# Shaping a minibinder interface against a flavodoxin domain

The target was a flavodoxin domain-containing protein from Aeromicrobium.

Target sequence: MRSLVVAAASRHGSTAEIADRLAADLAGTLGDPWTVTRVGLTDPRRLIEADAVVLGSAVYYGRWMRSATHALDHLREEPPDHLWIFSTGPVSDSEDENARTISADAMADLGEEDEVDEHRVFGGRLDDAQLSFVERVVVRAVGATPGDHRRWDDVDAWARQIADELQRA

Starting binder sequence: SLIESLERMFSFSPNPAKVAKGMILGFEAQLALMKEAGDKSPESKAKVKKYKAIVKYLKKEVKADAKGKPFDPEKFLKFVAQ

In silico complex, binder last:
């Protein structure tokens, strides 16, 4: 029995939904000996005991959420066989802008690249219906587009890549 | 609340100085609307005073960011919360 655990830190649900989709895709693709479990970050013991981990976080101010960085610190001390991480950036379709913004400060919180199999960045979601007047002006001023920028086909493709790697042993 | 709204706005772009520039535009537009509305209640006057302080802070820190002193969203949110 091999254990793959999927977890995410999420303030507004967008990142949690990506984790849910990844877990469902992985559970649907992987068979024996893998068991795929979607877990929370309030008790990180399930992550630490897992054979493989997918860990994500929303990014605020160029940083992962504290619960996710705390979990990552534990994983560095007792590394799983495989560790994939993902970040959800701002509401933008521009991968280049997202990568540049997350790169320096977010990477400092995520540790060295050699400690993870891959770090992937996905877009975020912005619900237009609940924006205040000032928020709407800021959205327009920064060129943000309300809506769902989480390219679900990219999420699904990444899940297949993870499954391929785990099955290659 | 105002703090929650300001915090959320920093998720609209990965560049906090760009967000701060947008906030200046947004608050200046809001202040203009409040002036046109003519509400002279103590509550409205307190909001006007607060929004003007926010704009002044943002302009100072955006100018500093342009000179190499990066805009700090946590410090800004602390300023607003006091």
């Amino acid at each position: 029995m091999r254990s793959l655990v999927v977890a995410a830190a999420s303030r507004h649900g967008s990142t949690a939904e990506i984790a849910d989709r990844l877990a469902a895709d992985l559970a649907g693709t992987l068979g024996d000996p893998w068991t795929v479990t979607r877990v929370g970050l309030t008790d990180p013991r399930r992550l630490i005991e897992a054979d493989a981990v997918v860990l994500g976080s929303a990014v605020y101010y160029g940083r992962w959420m504290r619960s996710a960085t705390h979990a990552l610190d534990h994983l560095r001390e007792e590394p799983p066989d495989h560790l994939w991480i993902f970040s959800t950036g701002p509401v933008s379709d521009s991968e280049d802008e997202n990568a540049r913004t997350i790169s320096a400060d977010a990477m400092a919180d995520l540790g060295e690249e050699d400690e993870v199999d891959e770090h992937r960045v996905f877009g975020g979601r912005l619900d237009d219906a609940q924006l205040s007047f000032v928020e709407r002006v800021v959205v327009r001023a920064v060129g943000a587009t309300p809506g769902d920028h989480r390219r679900w086909d990219d999420v699904d493709a990444w899940a297949r890549q993870i499954a391929d790697e785990l099955q290659r042993a | 609340s105002l703090i929650e709204s300001l915090e959320r706005m920093f998720s609209f772009s990965p560049n906090p100085a760009k967000v701060a520039k947008g906030m200046i535009l947004g608050f200046e537009a809001q202040l203009a609307l409040m002036k046109e509305a003519g509400d002279k209640s103590p509550e409205s006057k307190a909001k006007v005073k607060k929004y003007k302080a926010i704009v002044k802070y943002l302009k100072k820190e955006v100018k500093a960011d342009a000179k190499g002193k990066p805009f700090d969203p946590e410090k800004f949110l602390k300023f607003v919360a006091q």

All structures and binding outcomes here are computed predictions, with no experiment behind them.

## The binder loop and its flanking helices

Trial 1, S13H, left predicted binding about the same. In the binder's loop, both serine and histidine rested against target V142, while binder K18 lost its hydrogen bond to the V142 backbone. The larger side chain found no new partner, and the starting sequence remained the working design.

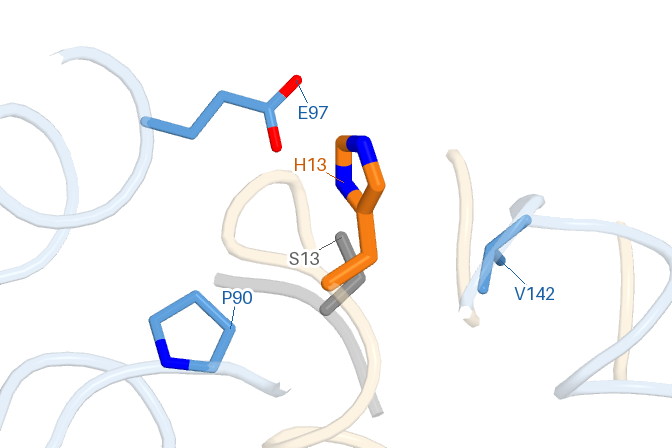
S13H, with the old side chain in gray, the new one in orange, and target P90, E97 and V142 in blue. Only one of the repeated predictions is pictured each time, with dashes for its possible hydrogen bonds; the text goes by what most predictions agree on, which may be fewer bonds.

In trial 2, E7Y+G22Y was predicted to strengthen binding. On binder helix 1, E7 had formed a salt bridge with target R11 and a hydrogen bond to target Y61; Y7 instead lay against target R11 and Y60. On helix 2, G22 had hardly reached the target, whereas Y22 covered target V138, A141 and V142, a nonpolar patch suited to an aromatic ring.

Binder E4 also gained a salt bridge to target R11, and binder F10 a backbone hydrogen bond with target Y61, although binder K18, M23 and L77 lost contacts. This trial could not apportion credit between the substitutions, and both entered the working design.

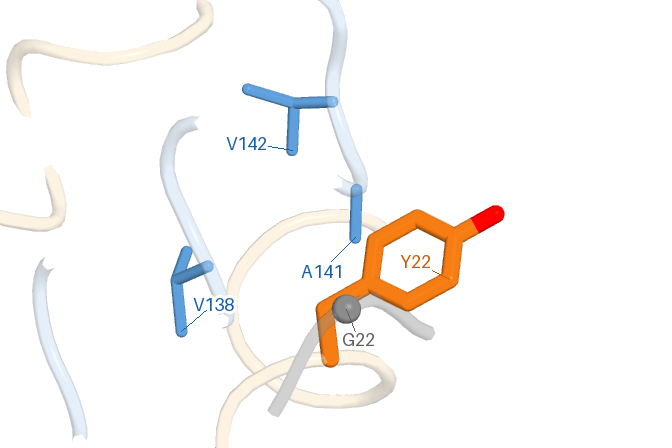
G22Y beside target V138, A141 and V142.

P14Q, in trial 3, gave weaker predicted binding and was dropped. The binder's loop proline had touched target N98 and T101. Glutamine kept T101 and hydrogen bonded to the backbone of target G62, but left N98. Proline restricts backbone motion, so the new bond may not have repaid a looser loop.

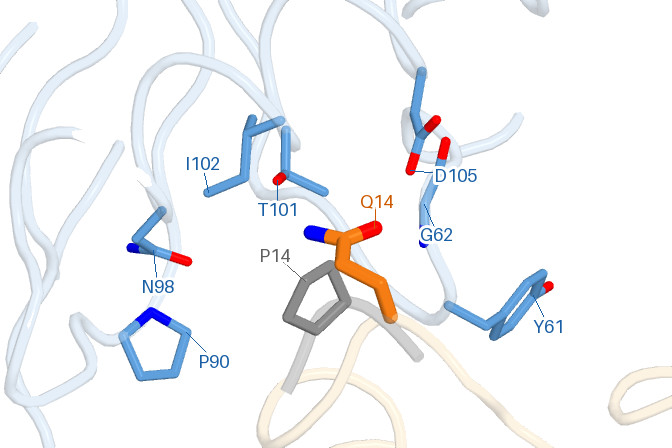
P14Q with target G62, N98 and T101.

## Binder helices 1 and 2 across the target surface

Trial 4 combined Y7K+G26Y and was predicted to be very damaging. Binder Y7 had leaned on target R11 and Y60, and binder G26 had grazed target F133, V134 and V137. The variant could not be placed reliably, so its contacts were unknown. Lysine may have been repelled by target R11, or tyrosine may have lacked room at position 26. Neither was kept.

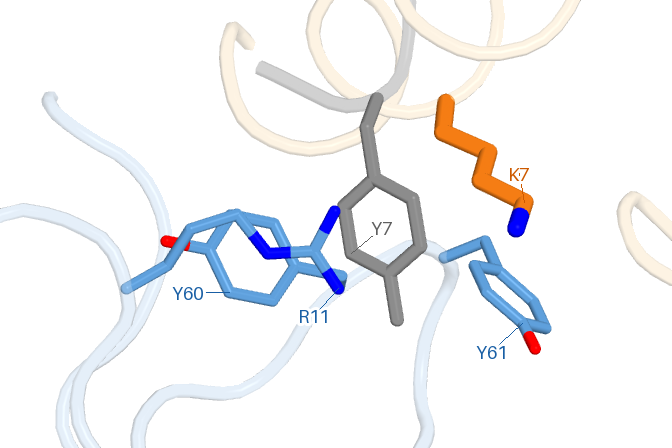
Y7K near target R11, Y60 and Y61.

With F10N+F27L in trial 5, predicted binding was much weaker, and the pair was discarded. Binder F10 had met target Y61 through both packing and a backbone hydrogen bond, while binder F27 had rested on target V134. No dependable arrangement emerged for the variant. Losing aromatic surface was a plausible cause, but either position could have been responsible.

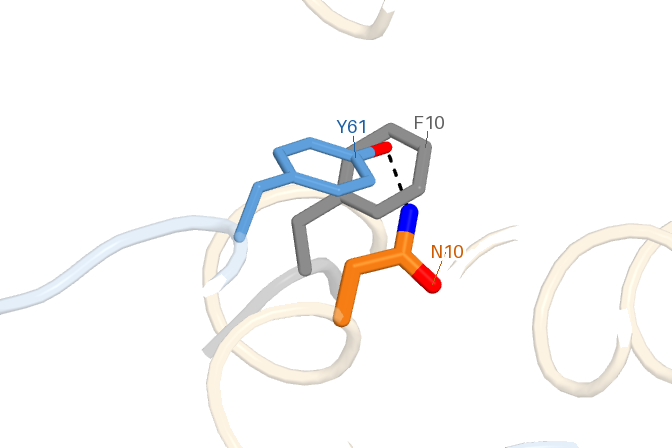
F10N next to target Y61.

Trial 6, Y7V, was inferior by the score. Valine on binder helix 1 still touched target Y60 but no longer reached target R11. Binder E4 lost its salt bridge to R11, and binder F10 and E74 lost their hydrogen bonds to target Y61, despite new packing by binder Q30 and L77. The broad tyrosine ring, which was retained, may have helped align this whole region.

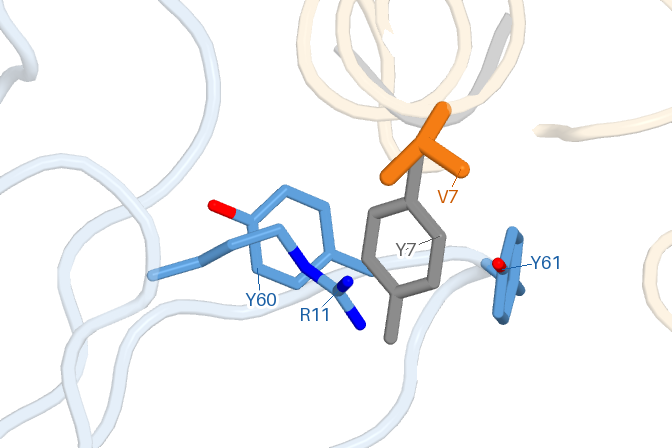
Y7V alongside target R11, Y60 and Y61.

R8Y was predicted to weaken binding greatly in trial 7. Binder R8, on helix 1, had made a salt bridge with target E135, and without it the binder had no trustworthy placement. A neutral ring cannot replace that charge pairing, which probably contributed to the loss. Arginine stayed.

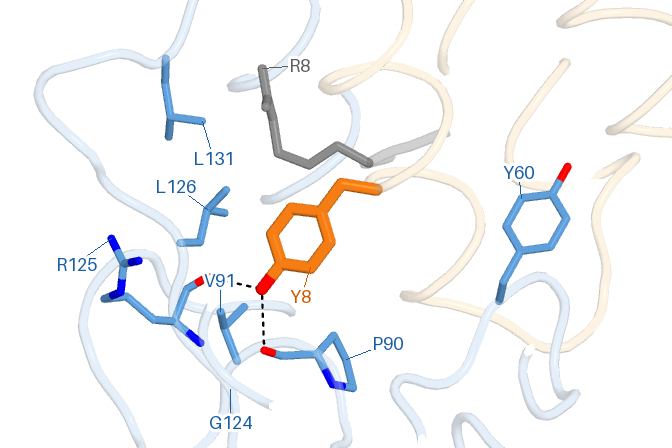
R8Y among target Y60, P90, V91, L126 and L131.

Trial 8 introduced V19R, which was predicted to be severely damaging and was rejected. Binder V19, on helix 2, had only brushed target V138, and the variant's position on the target was uncertain. So light a contact explained little, though a long, charged side chain may have fitted poorly into nonpolar surroundings.

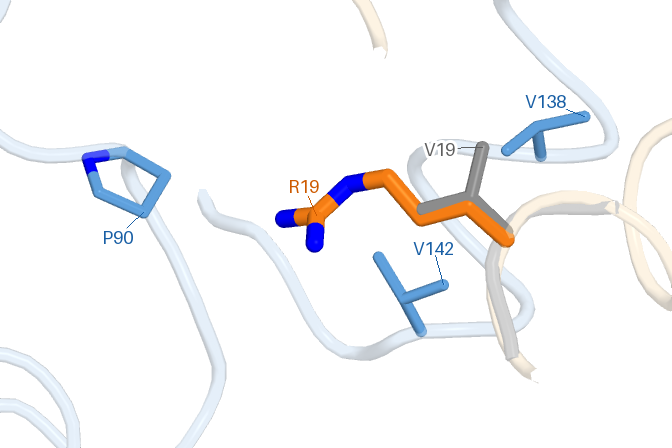
V19R laid onto the earlier design's pose, with target P90, V138 and V142.

For S11K+P14Q, trial 9, predicted binding was far weaker, and neither substitution was adopted. Binder S11 had sat against target Y60, and binder P14 against target N98 and T101; no reliable new contacts could be assigned. P14Q alone had cost less in trial 3, suggesting that lysine added a penalty, perhaps by crowding a site suited to a small residue.

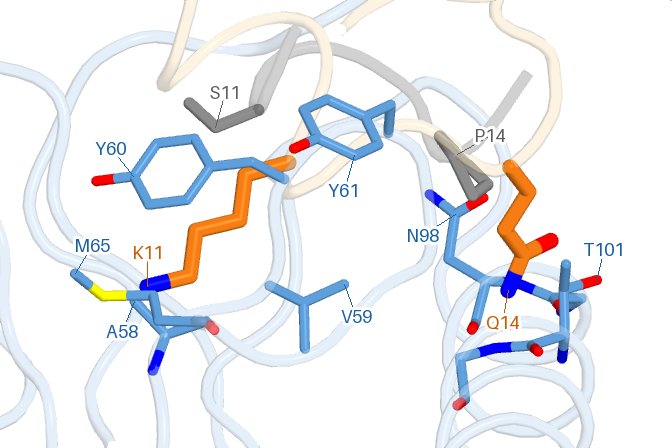
S11K+P14Q laid onto the earlier design's pose, with target Y60, Y61, N98 and T101.

## Along the target helix bearing F133 and E135

In trial 10, R8E+L33A was far inferior by the score and was set aside. Binder R8 had paired with target E135, and binder L33 had contacted target F133. The variant gave no convincing complex. Glutamate facing glutamate would turn attraction into repulsion, although the shorter side chain at position 33 could also have contributed.

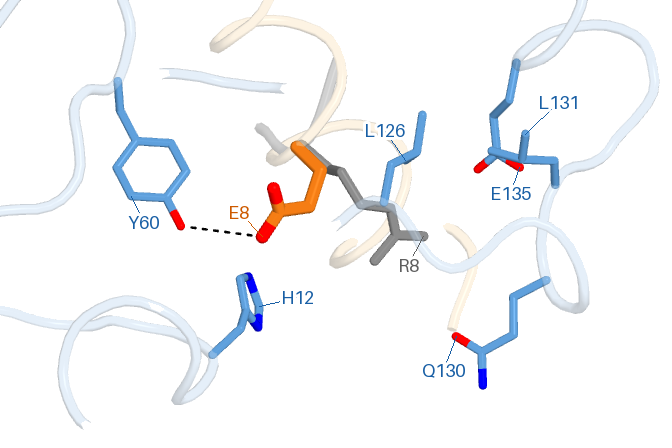
R8E with target H12, L126 and E135.

M23T, in trial 11, was predicted to weaken binding sharply, so methionine remained. On binder helix 2 it had made only glancing contact with target V134 and V138, and the variant could not be positioned with confidence. The contacts did not explain the loss. Threonine, shorter and less favorable in helices, may have disturbed the binder's own structure.

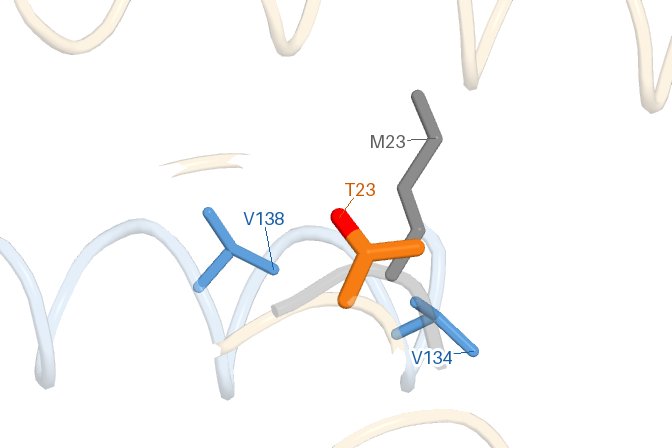
M23T near target V134 and V138.

Trial 12 made S5F, and predicted binding became much weaker. Binder S5, on helix 1, had nestled against target E135 and hydrogen bonded to it, whereas the variant had no well-defined placement. Phenylalanine lacks the hydroxyl and needs far more room, and either difference could have disrupted this polar site. Serine was kept.

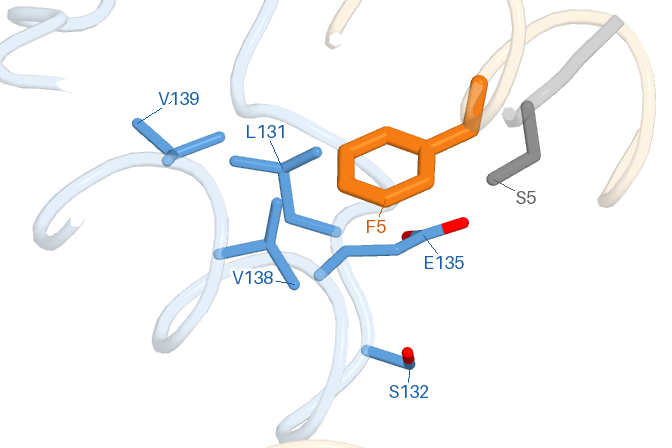
S5F beside target L131, S132 and E135.

E4D+L33E was predicted to be advantageous in trial 13. Binder D4 preserved the salt bridge that E4 had made with target R11, and the hydrogen bond to target H12 now involved backbone. Binder E33 lay against target F133 as leucine had, and binder R8 added packing against target E135.

The shorter acid may have seated helix 1 more closely, or glutamate may have suited position 33 by offering carbon atoms to the ring and a charged tip to water. Their effects were not separated, and both joined the working design.

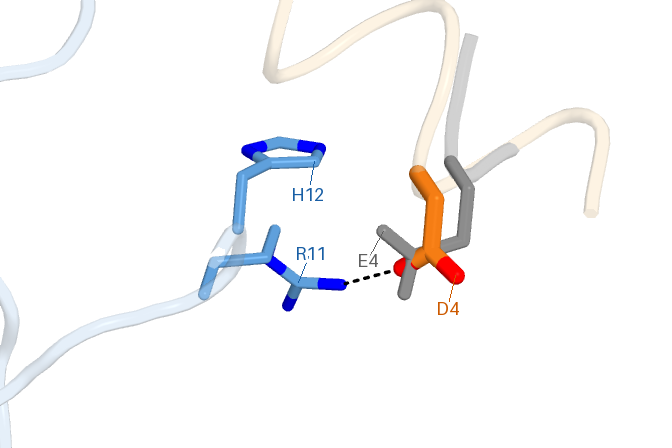
E4D with target R11 and H12.

## Around target P90 and V142, and binder helix 3

Trial 14, F10K, was predicted to be highly damaging and was not retained. Binder F10 had packed against target Y61 and shared a backbone hydrogen bond with it; the lysine variant yielded no reliable complex. Lysine has the same backbone groups, so the cause probably lay in exchanging a nonpolar ring for a flexible, charged chain, consistent with trial 5.

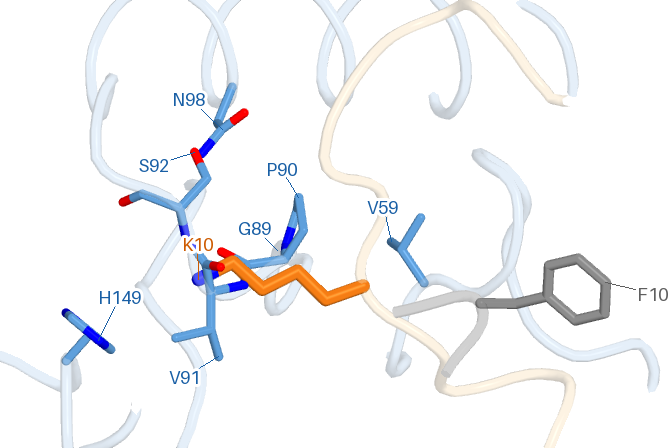
F10K laid onto the earlier design's pose, with target V59, P90, V91 and N98.

Trial 15 repeated S13H, which this time was predicted to strengthen binding and was carried forward. In this working design, binder S13 had only skimmed target P90 and V142. Histidine made fuller contact with V142, while binder K18 lost its own. In trial 1 serine had already contacted V142, so the value of the larger side chain seemed to depend on the intervening substitutions.

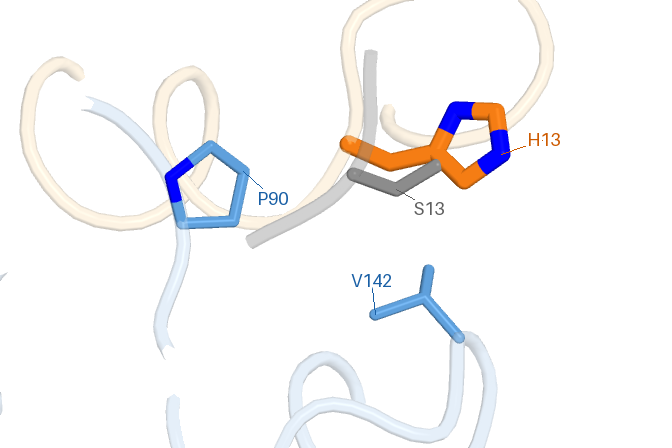
S13H next to target P90 and V142.

E43A, in trial 16, was superior by the score and became part of the working design. Neither glutamate nor alanine at this site on binder helix 3 had a steady target contact, although binder F12 gained packing against target P90. Alanine favors helices and might have helped indirectly, but the contacts gave no direct explanation.

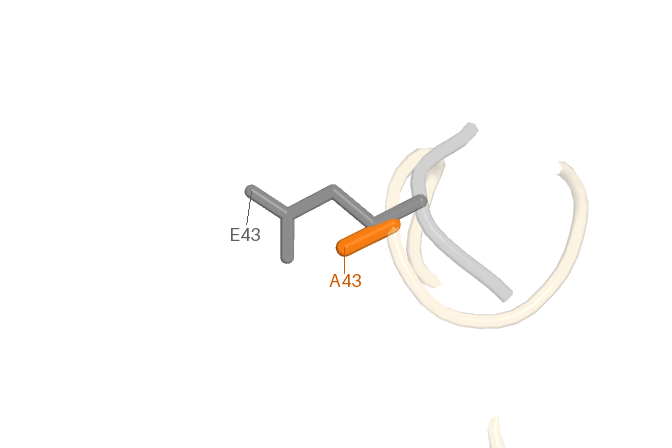
E43A, with no target residue close enough to be drawn.

Trial 17 paired R8D+F12L, and predicted binding was far weaker. Binder R8 had touched target H12, L126 and E135 and formed a salt bridge with E135. D8 instead paired with target R11 and hydrogen bonded to target H12, which lost its bond to binder D4.

Binder F12 had filled a nonpolar pocket of target P90, V91, L126, V138, V139 and V142, of which leucine reached only L126 and V139. The redirected salt bridge, the underfilled pocket or both could have caused the loss, and neither substitution was kept.

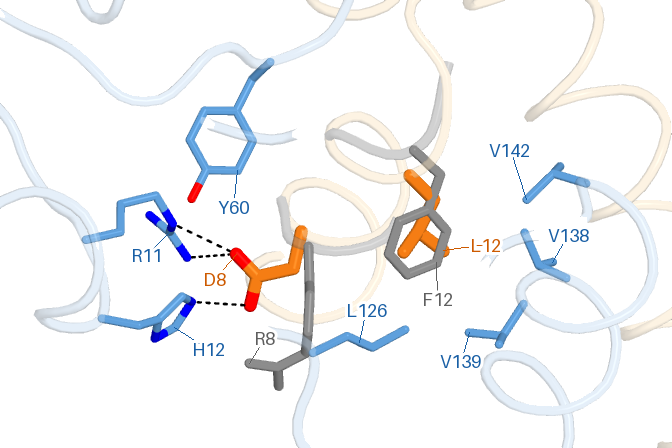
R8D+F12L among target R11, H12, L126, V138, V139 and V142.

In trial 18, Y22A was predicted to weaken binding greatly, and tyrosine stayed. Binder Y22 had spanned target V138, A141 and V142, but alanine reached only V138. Neighboring contacts shifted too, with binder S11 and F12 both leaving target P90. This single substitution supported the inference that broad coverage from position 22 mattered in its own right.

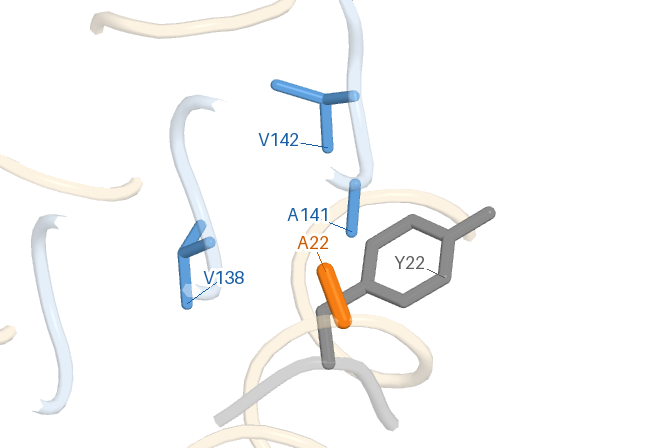
Y22A beside target V138, A141 and V142.

## The interface as a whole

The best design came from trial 16 and carried E4D+E7Y+S13H+G22Y+L33E+E43A. Its predicted binding was far stronger than that of the starting design, and its interface was modelled with confidence.

Final binder sequence: SLIDSLYRMFSFHPNPAKVAKYMILGFEAQLAEMKEAGDKSPASKAKVKKYKAIVKYLKKEVKADAKGKPFDPEKFLKFVAQ

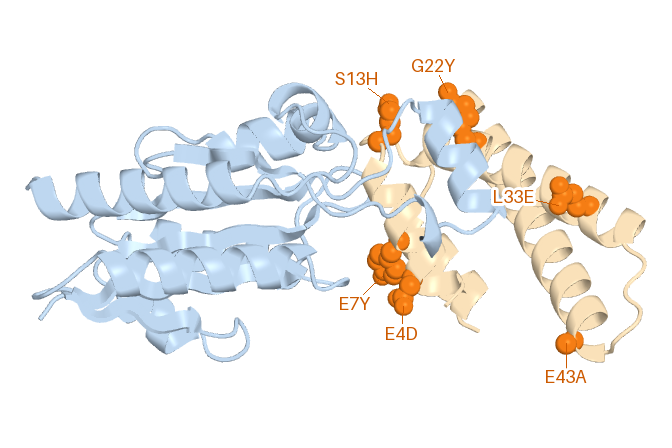
The final complex, with the target in pale blue, the binder in pale orange and the side chains that differ from the start as orange spheres.

The predictions favored aromatic binder side chains at the main packing sites: F12 in the pocket around target L126 and V139, Y22 across target V138, A141 and V142, F10 against target Y61, and Y7 against target R11 and Y60. Single substitutions supported positions 7, 10 and 22, whereas the case for position 12 rested on its contacts and a paired trial. Binder M9 and F27 added nonpolar contact with target V134.

Around this core, they favored complementary polar groups: positive R8 and small, hydrogen-bonding S5 facing target E135, and an acid at binder position 4 facing target R11. In the binder loop, proline was preferred to glutamine at 14. Histidine at 13 helped only in the later background, and its contact with target V142 was not steady in the final model.

The predictions argued against shrinking the aromatic residues at binder positions 7 and 22, removing the arginine at 8, adding bulk at 5, or placing long positive side chains at 10, 19 and probably 11. They also favored keeping nonpolar V19 and M23 in the binder, even though both made little contact with the target.